Interviewer: The target is UPF0235 protein GON01_06030 from Sphingomonas: MPAEPWSENADGLTLTVRVTPKASRTAIAGIVPLPDGRTALSIRLAAPPVEGAANAELAACLSKTLGIPKSAITLASGQTARVKTLRISGAFEALADQLRTTLER

The starting nanobody, numbered sequentially along its chain, is: QVQLVESGGGLVQAGGSLRLSCAASGSITSIAAMGWYRQAPGKQRELVAAITGERYIEYADSVKGRFTISRDNAKNTVYLQMNSLKPGDTAVYYCNLLLYRRGTLPDYWGQGTQVTVSS

The predicted pose of the binder on its target:
């Protein structure tokens, strides 16, 4: 059974996302498998495929979804890639619960 | 209580085509993804193609432009159209269903169907 695309770390939560830019509307689209056997949270971004714009829209989407400041969200890797790793500060169980609730809608 | 039944494998000459089918039945809720994996002798199982509930599609780089995944939601069936087959595509192909349930990602696998591409 594959793991969810997030895991606990010292400061909160590590999240793997797969972004799709140039969408008509920013939305969390579900969980997708990756070719390497991991899973990712699939996120559509209403932003051009320019690194800074996509990363800013991603942070805004997650800040709103999780009810946390953008400063709690750090891009750990994947600055130019569609698969990105984020670190999110906060209580792991609360952050994970919010992500699960969002996916159930 | 989910069952996956693959069909459509077989022996084909290089350059040929095959179409795989996978029908899912049972208690199916909240599908995250359906897809195809393959395993050649002595190698690890690898993702070939996946389609998500919101119609996003992933392909392995080695099959892009040659394989097409599609889904019939009314029948909970996924297809893999394999064109321009190469001997390196020889493998057992497995259907996979990934569900989402709170806190878990249950996955289900078919029995596998052999695809053999002769040169």
């Amino acid at each position: 059974m594959p793991a969810e695309p997030w895991s606990e770390n010292a400061d909160g939560l590590t999240l793997t996302v797969r972004v799709t830019p140039k969408a008509s509307r920013t939305a969390i689209a579900g969980i997708v498998p990756l070719p390497d056997g991991r899973t990712a949270l699939s996120i559509r971004l209403a932003a051009p495929p320019v690194e800074g714009a996509a990363n800013a829209e991603l942070a805004a989407c997650l800040s709103k979804t999780l009810g946390i400041p953008k400063s709690a969200i750090t891009l750990a890797s994947g600055q130019t890639a569609r698969v990105k790793t984020l670190r999110i500060s906060g209580a792991f169980e609360a952050l994970a619960d919010q992500l699960r609730t969002t996916l159930e809608r | 209580q989910v069952q996956l039944v693959e069909s459509g494998g077989g022996l084909v000459q290089a350059g040929g085509s095959l179409r795989l089918s996978c029908a899912a039945s049972g208690s199916i809720t909240s599908i995250a993804a359906m897809g195809w994996y393959r395993q050649a002798p002595g190698k690890q199982r690898e993702l070939v193609a996946a389609i998500t509930g919101e119609r996003y599609i992933e392909y392995a780089d080695s099959v892009k432009g040659r394989f097409t995944i599609s889904r019939d939601n009314a029948k909970n069936t996924v297809y893999l159209q394999m064109n321009s087959l190469k001997p390196g595509d020889t493998a057992v192909y497995y259907c996979n269903l990934l569900l989402y349930r709170r806190g878990t990602l249950p996955d289900y696998w078919g029995q596998g169907t052999q695809v053999t591409v002769s040169s």

Designer: Every structure and outcome here is computed rather than measured.

Interviewer: The first round is p.Glu54Gly in CDR2, where the glutamate only grazes target Ala29. Is it a predicted improvement or regression?

Designer: A regression, so the parent sequence stays. Gly54 has no steady contact, although binder Tyr56 gains packing on target Ala27. Glycine may make the loop too flexible.

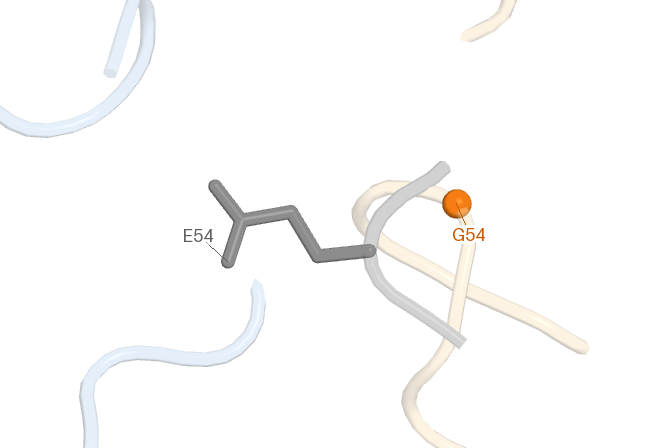
The p.Glu54Gly site, old binder overlaid on the new pose, with no target residue near enough to draw; close-ups show old side chains gray, new ones orange and target residues blue. Only one of the repeated predictions is pictured each time, with dashes for its possible hydrogen bonds; some don't hold up in repeat predictions, and the text doesn't count them.

Interviewer: Ile57 in CDR2 has no steady target contact. How does p.Ile57Thr affect the computed favourability of binding?

Designer: It goes up, and the swap joins the parent sequence. Thr57 makes no steady contact either, so contacts don't explain the gain.

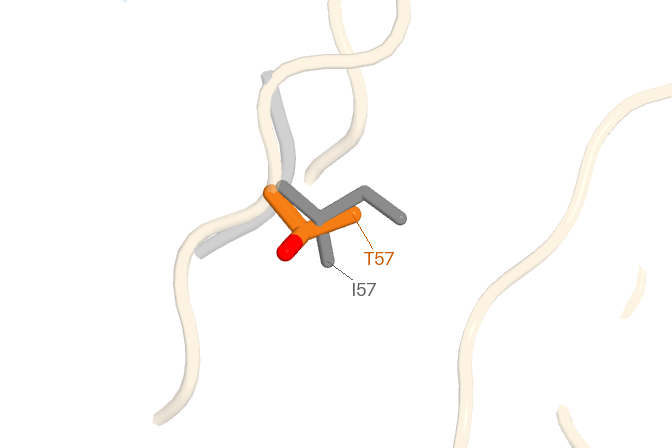
The p.Ile57Thr site, with no target residue near enough to draw.

Interviewer: Binder Ile31 in CDR1 also lacks a steady contact. Can I order p.Ile31Thr without expecting to lose binding?

Designer: No, predicted binding drops. Thr31 packs on target Gly30, but among other shifts, binder Arg102 loses its salt bridge and backbone hydrogen bond to target Asp97. That loss may outweigh the new contacts.

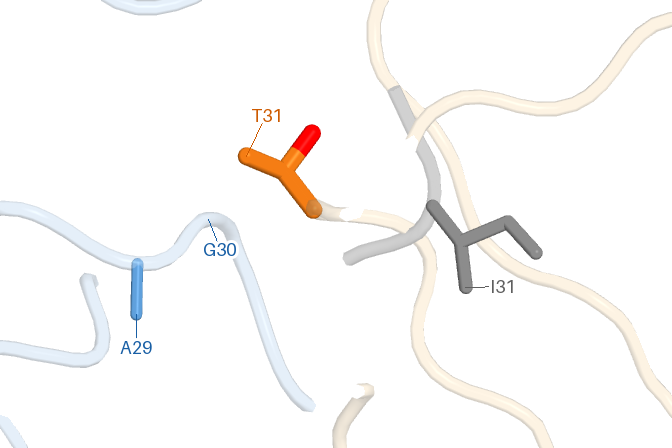
The p.Ile31Thr site beside target Ala29 and Gly30, old binder overlaid on the new pose.

Interviewer: Tyr100 in CDR3 rests against target Ile31 and Leu103. Tell me whether p.Tyr100Phe leaves modelled binding better or worse.

Designer: Far worse. The prediction settles on no reliable pose, so I can't tie the result to any contact of the missing hydroxyl.

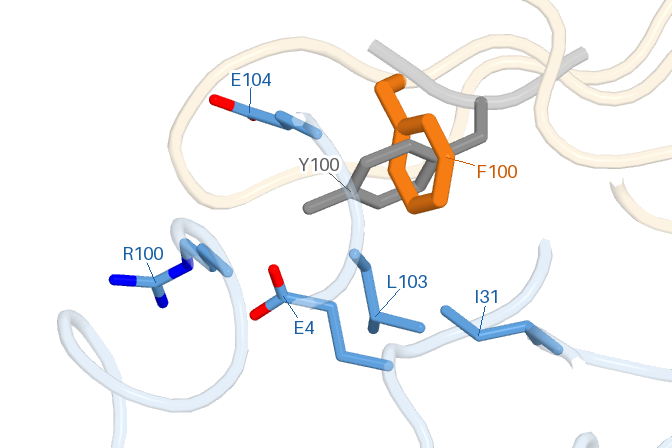
The p.Tyr100Phe site with target Glu4, Ile31, Arg100, Leu103 and Glu104.

Interviewer: Tyr56 in CDR2 now packs on target Arg18 and hydrogen-bonds to it. How would p.Tyr56Ala change the modelled interaction?

Designer: It would strengthen it, so Ala56 enters the parent sequence. Alanine only brushes target Ala29, Ser42 and Arg44. However, binder Thr52 gains a hydrogen bond to the backbone of target Ala29, and framework Leu47 gains packing on target Pro33 and Leu34. Removing the ring may let the binder settle differently against this strand.

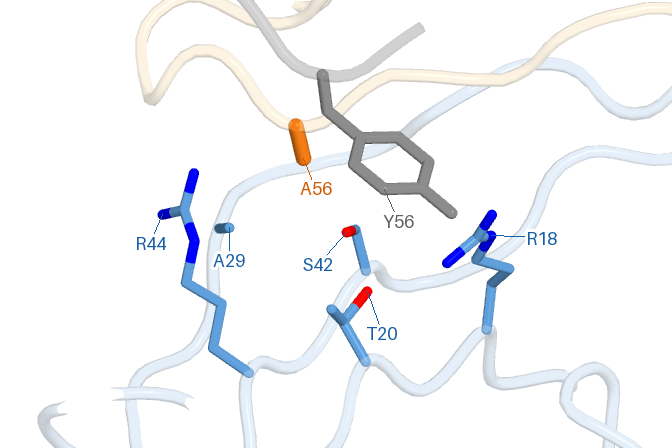
The p.Tyr56Ala site with target Arg18, Thr20, Ala29, Ser42 and Arg44.

Interviewer: Pro106 in CDR3 lies against target Met1. Classify predicted binding with p.Pro106Gln as increased, decreased or unchanged.

Designer: Greatly decreased. Gln106 just grazes target Pro2. New hydrogen bonds form to target Glu4 and Glu104, but binder Arg102 lets go of target Asp97 and Arg100. Proline's rigid ring probably helps hold the loop in shape.

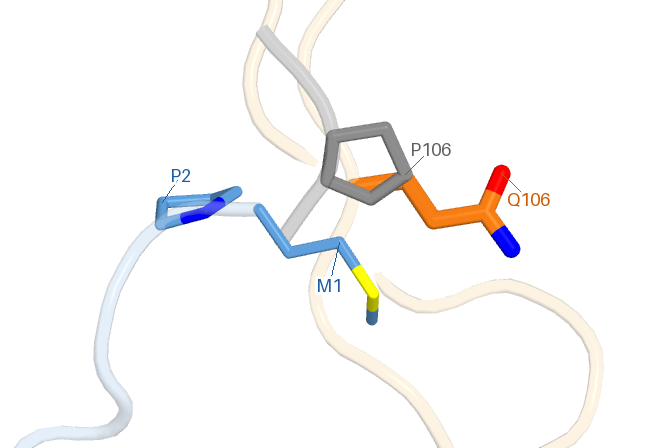
The p.Pro106Gln site with target Met1 and Pro2.

Interviewer: Next door, binder Leu105 packs on target Glu4 and Ile31. Is p.Leu105Tyr a predicted improvement or regression?

Designer: A large regression, with no trustworthy pose. The longer, flat ring may not fit where leucine sits, though there are no contacts to confirm that.

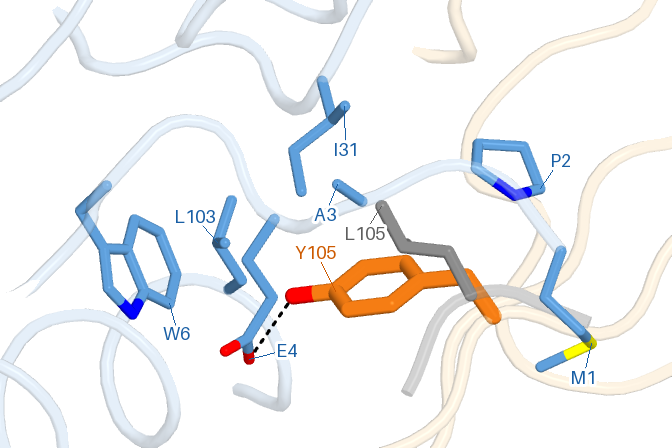
The p.Leu105Tyr site with target Met1 to Glu4, Trp6, Ile31 and Leu103.

Interviewer: Back to binder Pro106, on target Met1. What does p.Pro106Asn do to the computed favourability of binding?

Designer: It goes down. Like glutamine, asparagine hardly reaches target Pro2, and binder Arg102 again loses both bonds to target Asp97. A shorter amide apparently can't replace the ring either.

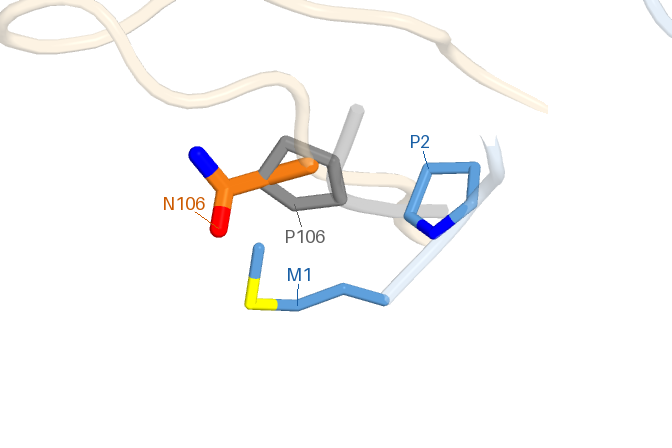
The p.Pro106Asn site with target Met1 and Pro2.

Interviewer: Binder Tyr100 now contacts target Ile31, Arg100, Leu103 and Glu104. Can I order p.Tyr100Phe on this parent sequence without expecting a loss?

Designer: Yes, predicted binding holds steady, though the swap isn't kept. Phenylalanine packs on the same four residues, while binder Arg102 loses its hydrogen bond to the backbone of target Asp97. The ring seems to do the work here. The same swap fared far worse before Ala56 arrived, so that result may reflect the background or an uncertain prediction.

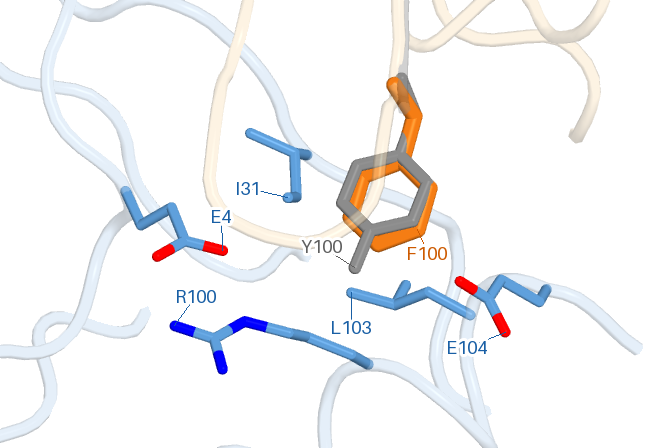
The p.Tyr100Phe site with target Glu4, Ile31, Arg100, Leu103 and Glu104.

Interviewer: Binder Glu54 now packs on target Ala29, and its backbone hydrogen-bonds to target Arg44. Is modelled binding better or worse with p.Glu54Tyr?

Designer: Neither; it looks about equal, and Glu54 stays. Tyrosine keeps both contacts, adding packing on target Gly30 and a hydrogen bond to the backbone of target Arg105. The negative charge seems dispensable, and extra contacts bring no clear gain.

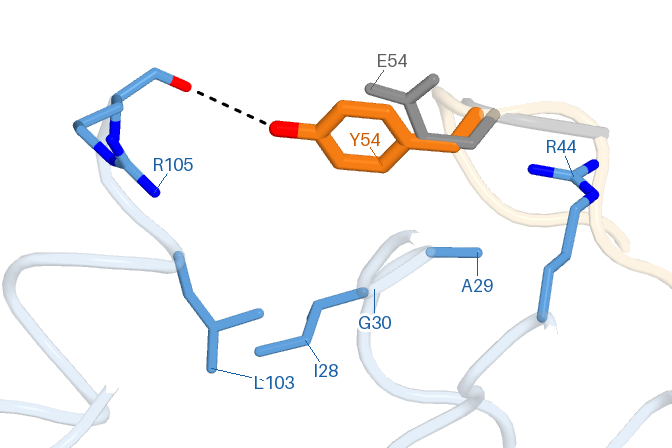
The p.Glu54Tyr site with target Ile28, Ala29, Gly30, Arg44, Leu103 and Arg105.

Interviewer: Asp107 in CDR3 sits against target Pro2. How would p.Asp107Leu change the predicted interaction?

Designer: It would weaken it sharply. Leucine still packs on Pro2, but despite new contacts elsewhere, binder Leu47 loses target Pro33, Leu34 and Pro35. I infer that the binder shifts, giving up a useful hydrophobic patch.

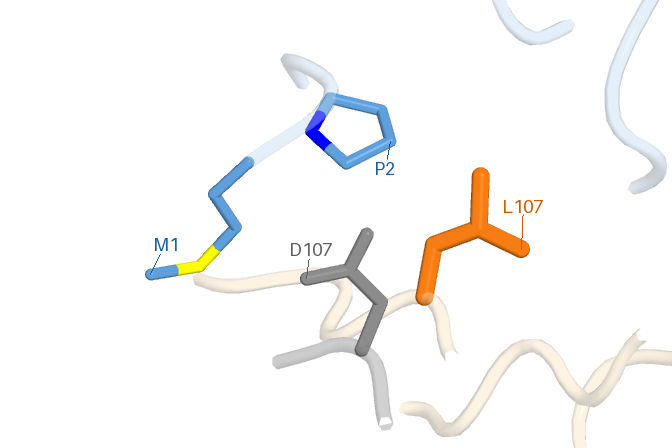
The p.Asp107Leu site with target Met1 and Pro2.

Interviewer: Arg55 in CDR2 only skims target Arg44. Is computed binding increased, decreased or unchanged with p.Arg55Tyr?

Designer: Essentially unchanged, so Arg55 stays. Tyrosine skims Arg44 too. Removing a positive charge near another might be expected to help, but this position is probably too peripheral.

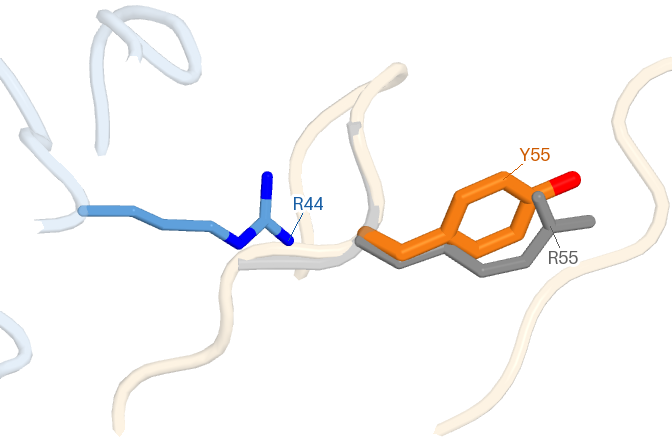
The p.Arg55Tyr site with target Arg44.

Interviewer: This round puts a hydrophobic residue at binder Pro106, which touches target Met1. Is p.Pro106Leu a predicted improvement or regression?

Designer: A regression. Leucine only brushes target Pro2, and binder Arg102 loses target Asp97 and Arg100. Polar and hydrophobic replacements disturb the same salt bridge, which points to proline's control of the backbone.

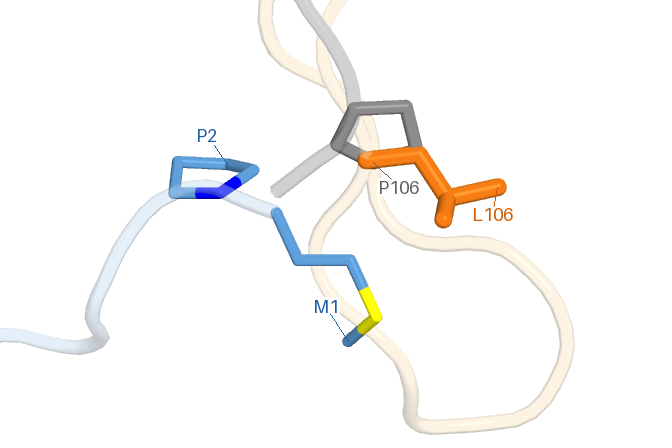
The p.Pro106Leu site with target Met1 and Pro2.

Interviewer: Thr52 in CDR2 hydrogen-bonds to the backbone of target Ala29 and packs on target Val32. How does p.Thr52Pro affect the computed favourability of binding?

Designer: It falls steeply. Proline touches more residues, target Ala29, Gly30, Val32 and Ser42, but cannot donate a hydrogen bond. Binder Gly53 bonds to Ala29 instead, while binder Leu47 and Ala50 come off target Pro33. The ring probably distorts the fit along this strand.

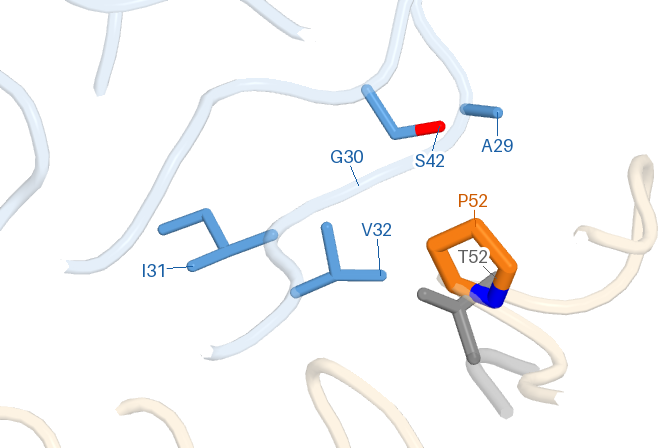
The p.Thr52Pro site with target Ala29 to Val32 and Ser42.

Interviewer: Binder Ala56 lightly touches target Ala29, Ser42 and Arg44. Can I order p.Ala56Val without expecting to lose binding?

Designer: Yes, predicted binding holds, though Ala56 stays. Valine packs on target Arg18, and the backbone of binder Thr57 hydrogen-bonds to that arginine, but binder Thr52 loses its bond to target Ala29. The gains and losses appear to cancel.

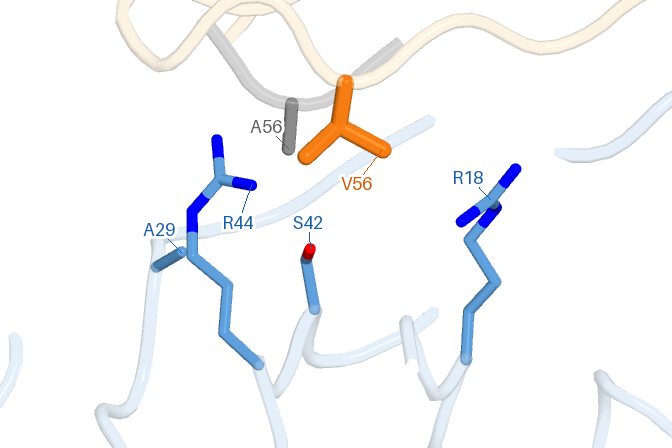
The p.Ala56Val site with target Arg18, Ala29, Ser42 and Arg44.

Interviewer: Glu58 in CDR2 forms a salt bridge with target Arg18 and packs on target Leu34 and Pro35. Does p.Glu58Leu leave modelled binding better or worse?

Designer: About equal, and Glu58 stays. Leucine packs on target Arg18, Val32 and Pro35, and the backbone of binder Thr57 gains a hydrogen bond to Arg18. Together these plausibly make up for the salt bridge.

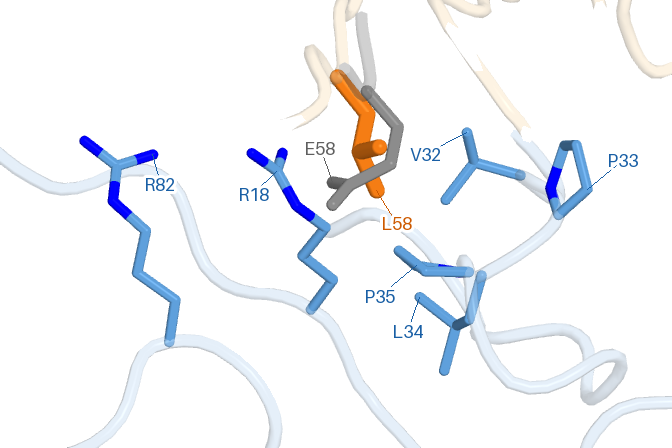
The p.Glu58Leu site with target Arg18, Val32 to Pro35 and Arg82.

Interviewer: Leu98 in CDR3 packs on target Pro2. How would p.Leu98Ile change the predicted interaction?

Designer: It would strengthen it, and the swap is kept. Isoleucine retains Pro2 and also reaches target Pro33. Branching closer to the backbone probably suits the space between these two prolines.

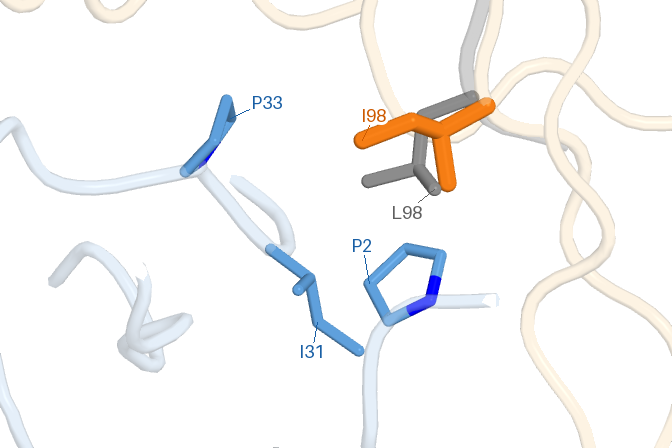
The p.Leu98Ile site with target Pro2, Ile31 and Pro33.

Interviewer: Which design comes out best overall?

Designer: The one carrying p.Ile57Thr, p.Tyr56Ala and p.Leu98Ile, which is predicted to bind far better than the start, with a confidently modelled interface: QVQLVESGGGLVQAGGSLRLSCAASGSITSIAAMGWYRQAPGKQRELVAAITGERATEYADSVKGRFTISRDNAKNTVYLQMNSLKPGDTAVYYCNLILYRRGTLPDYWGQGTQVTVSS

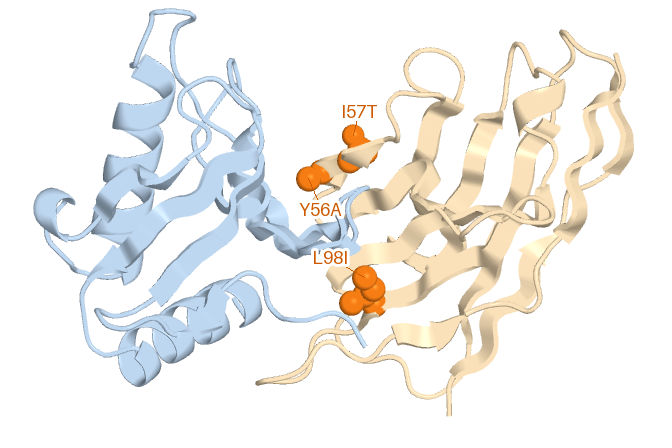
The whole final complex, target pale blue and binder pale orange, with side chains that differ from the start as orange spheres.

Interviewer: What does this target want from a binder?

Designer: The predictions favor hydrophobic cover for the target's Ile31 to Pro35 stretch and its N-terminus. On the binder, Leu47 and Ala50 meet the Pro33 patch, Ile98 spans the two prolines, and Leu105 and an aromatic ring at 100 lie against target Ile31. Binder Arg102 supplies a positive charge for Asp97 and Glu104 on the target helix, apparently held in place by Pro106.

In CDR2 they favor threonine at 52 and 57 and a small side chain at 56, while 58 accepts glutamate or leucine beside target Arg18. They argue against proline at 52, glycine at 54, threonine at 31, tyrosine at 105, leucine at 107 and replacing Pro106. Added contacts tend not to pay when they cost the Arg102 salt bridge to target Asp97 or much of the packing around target Pro33.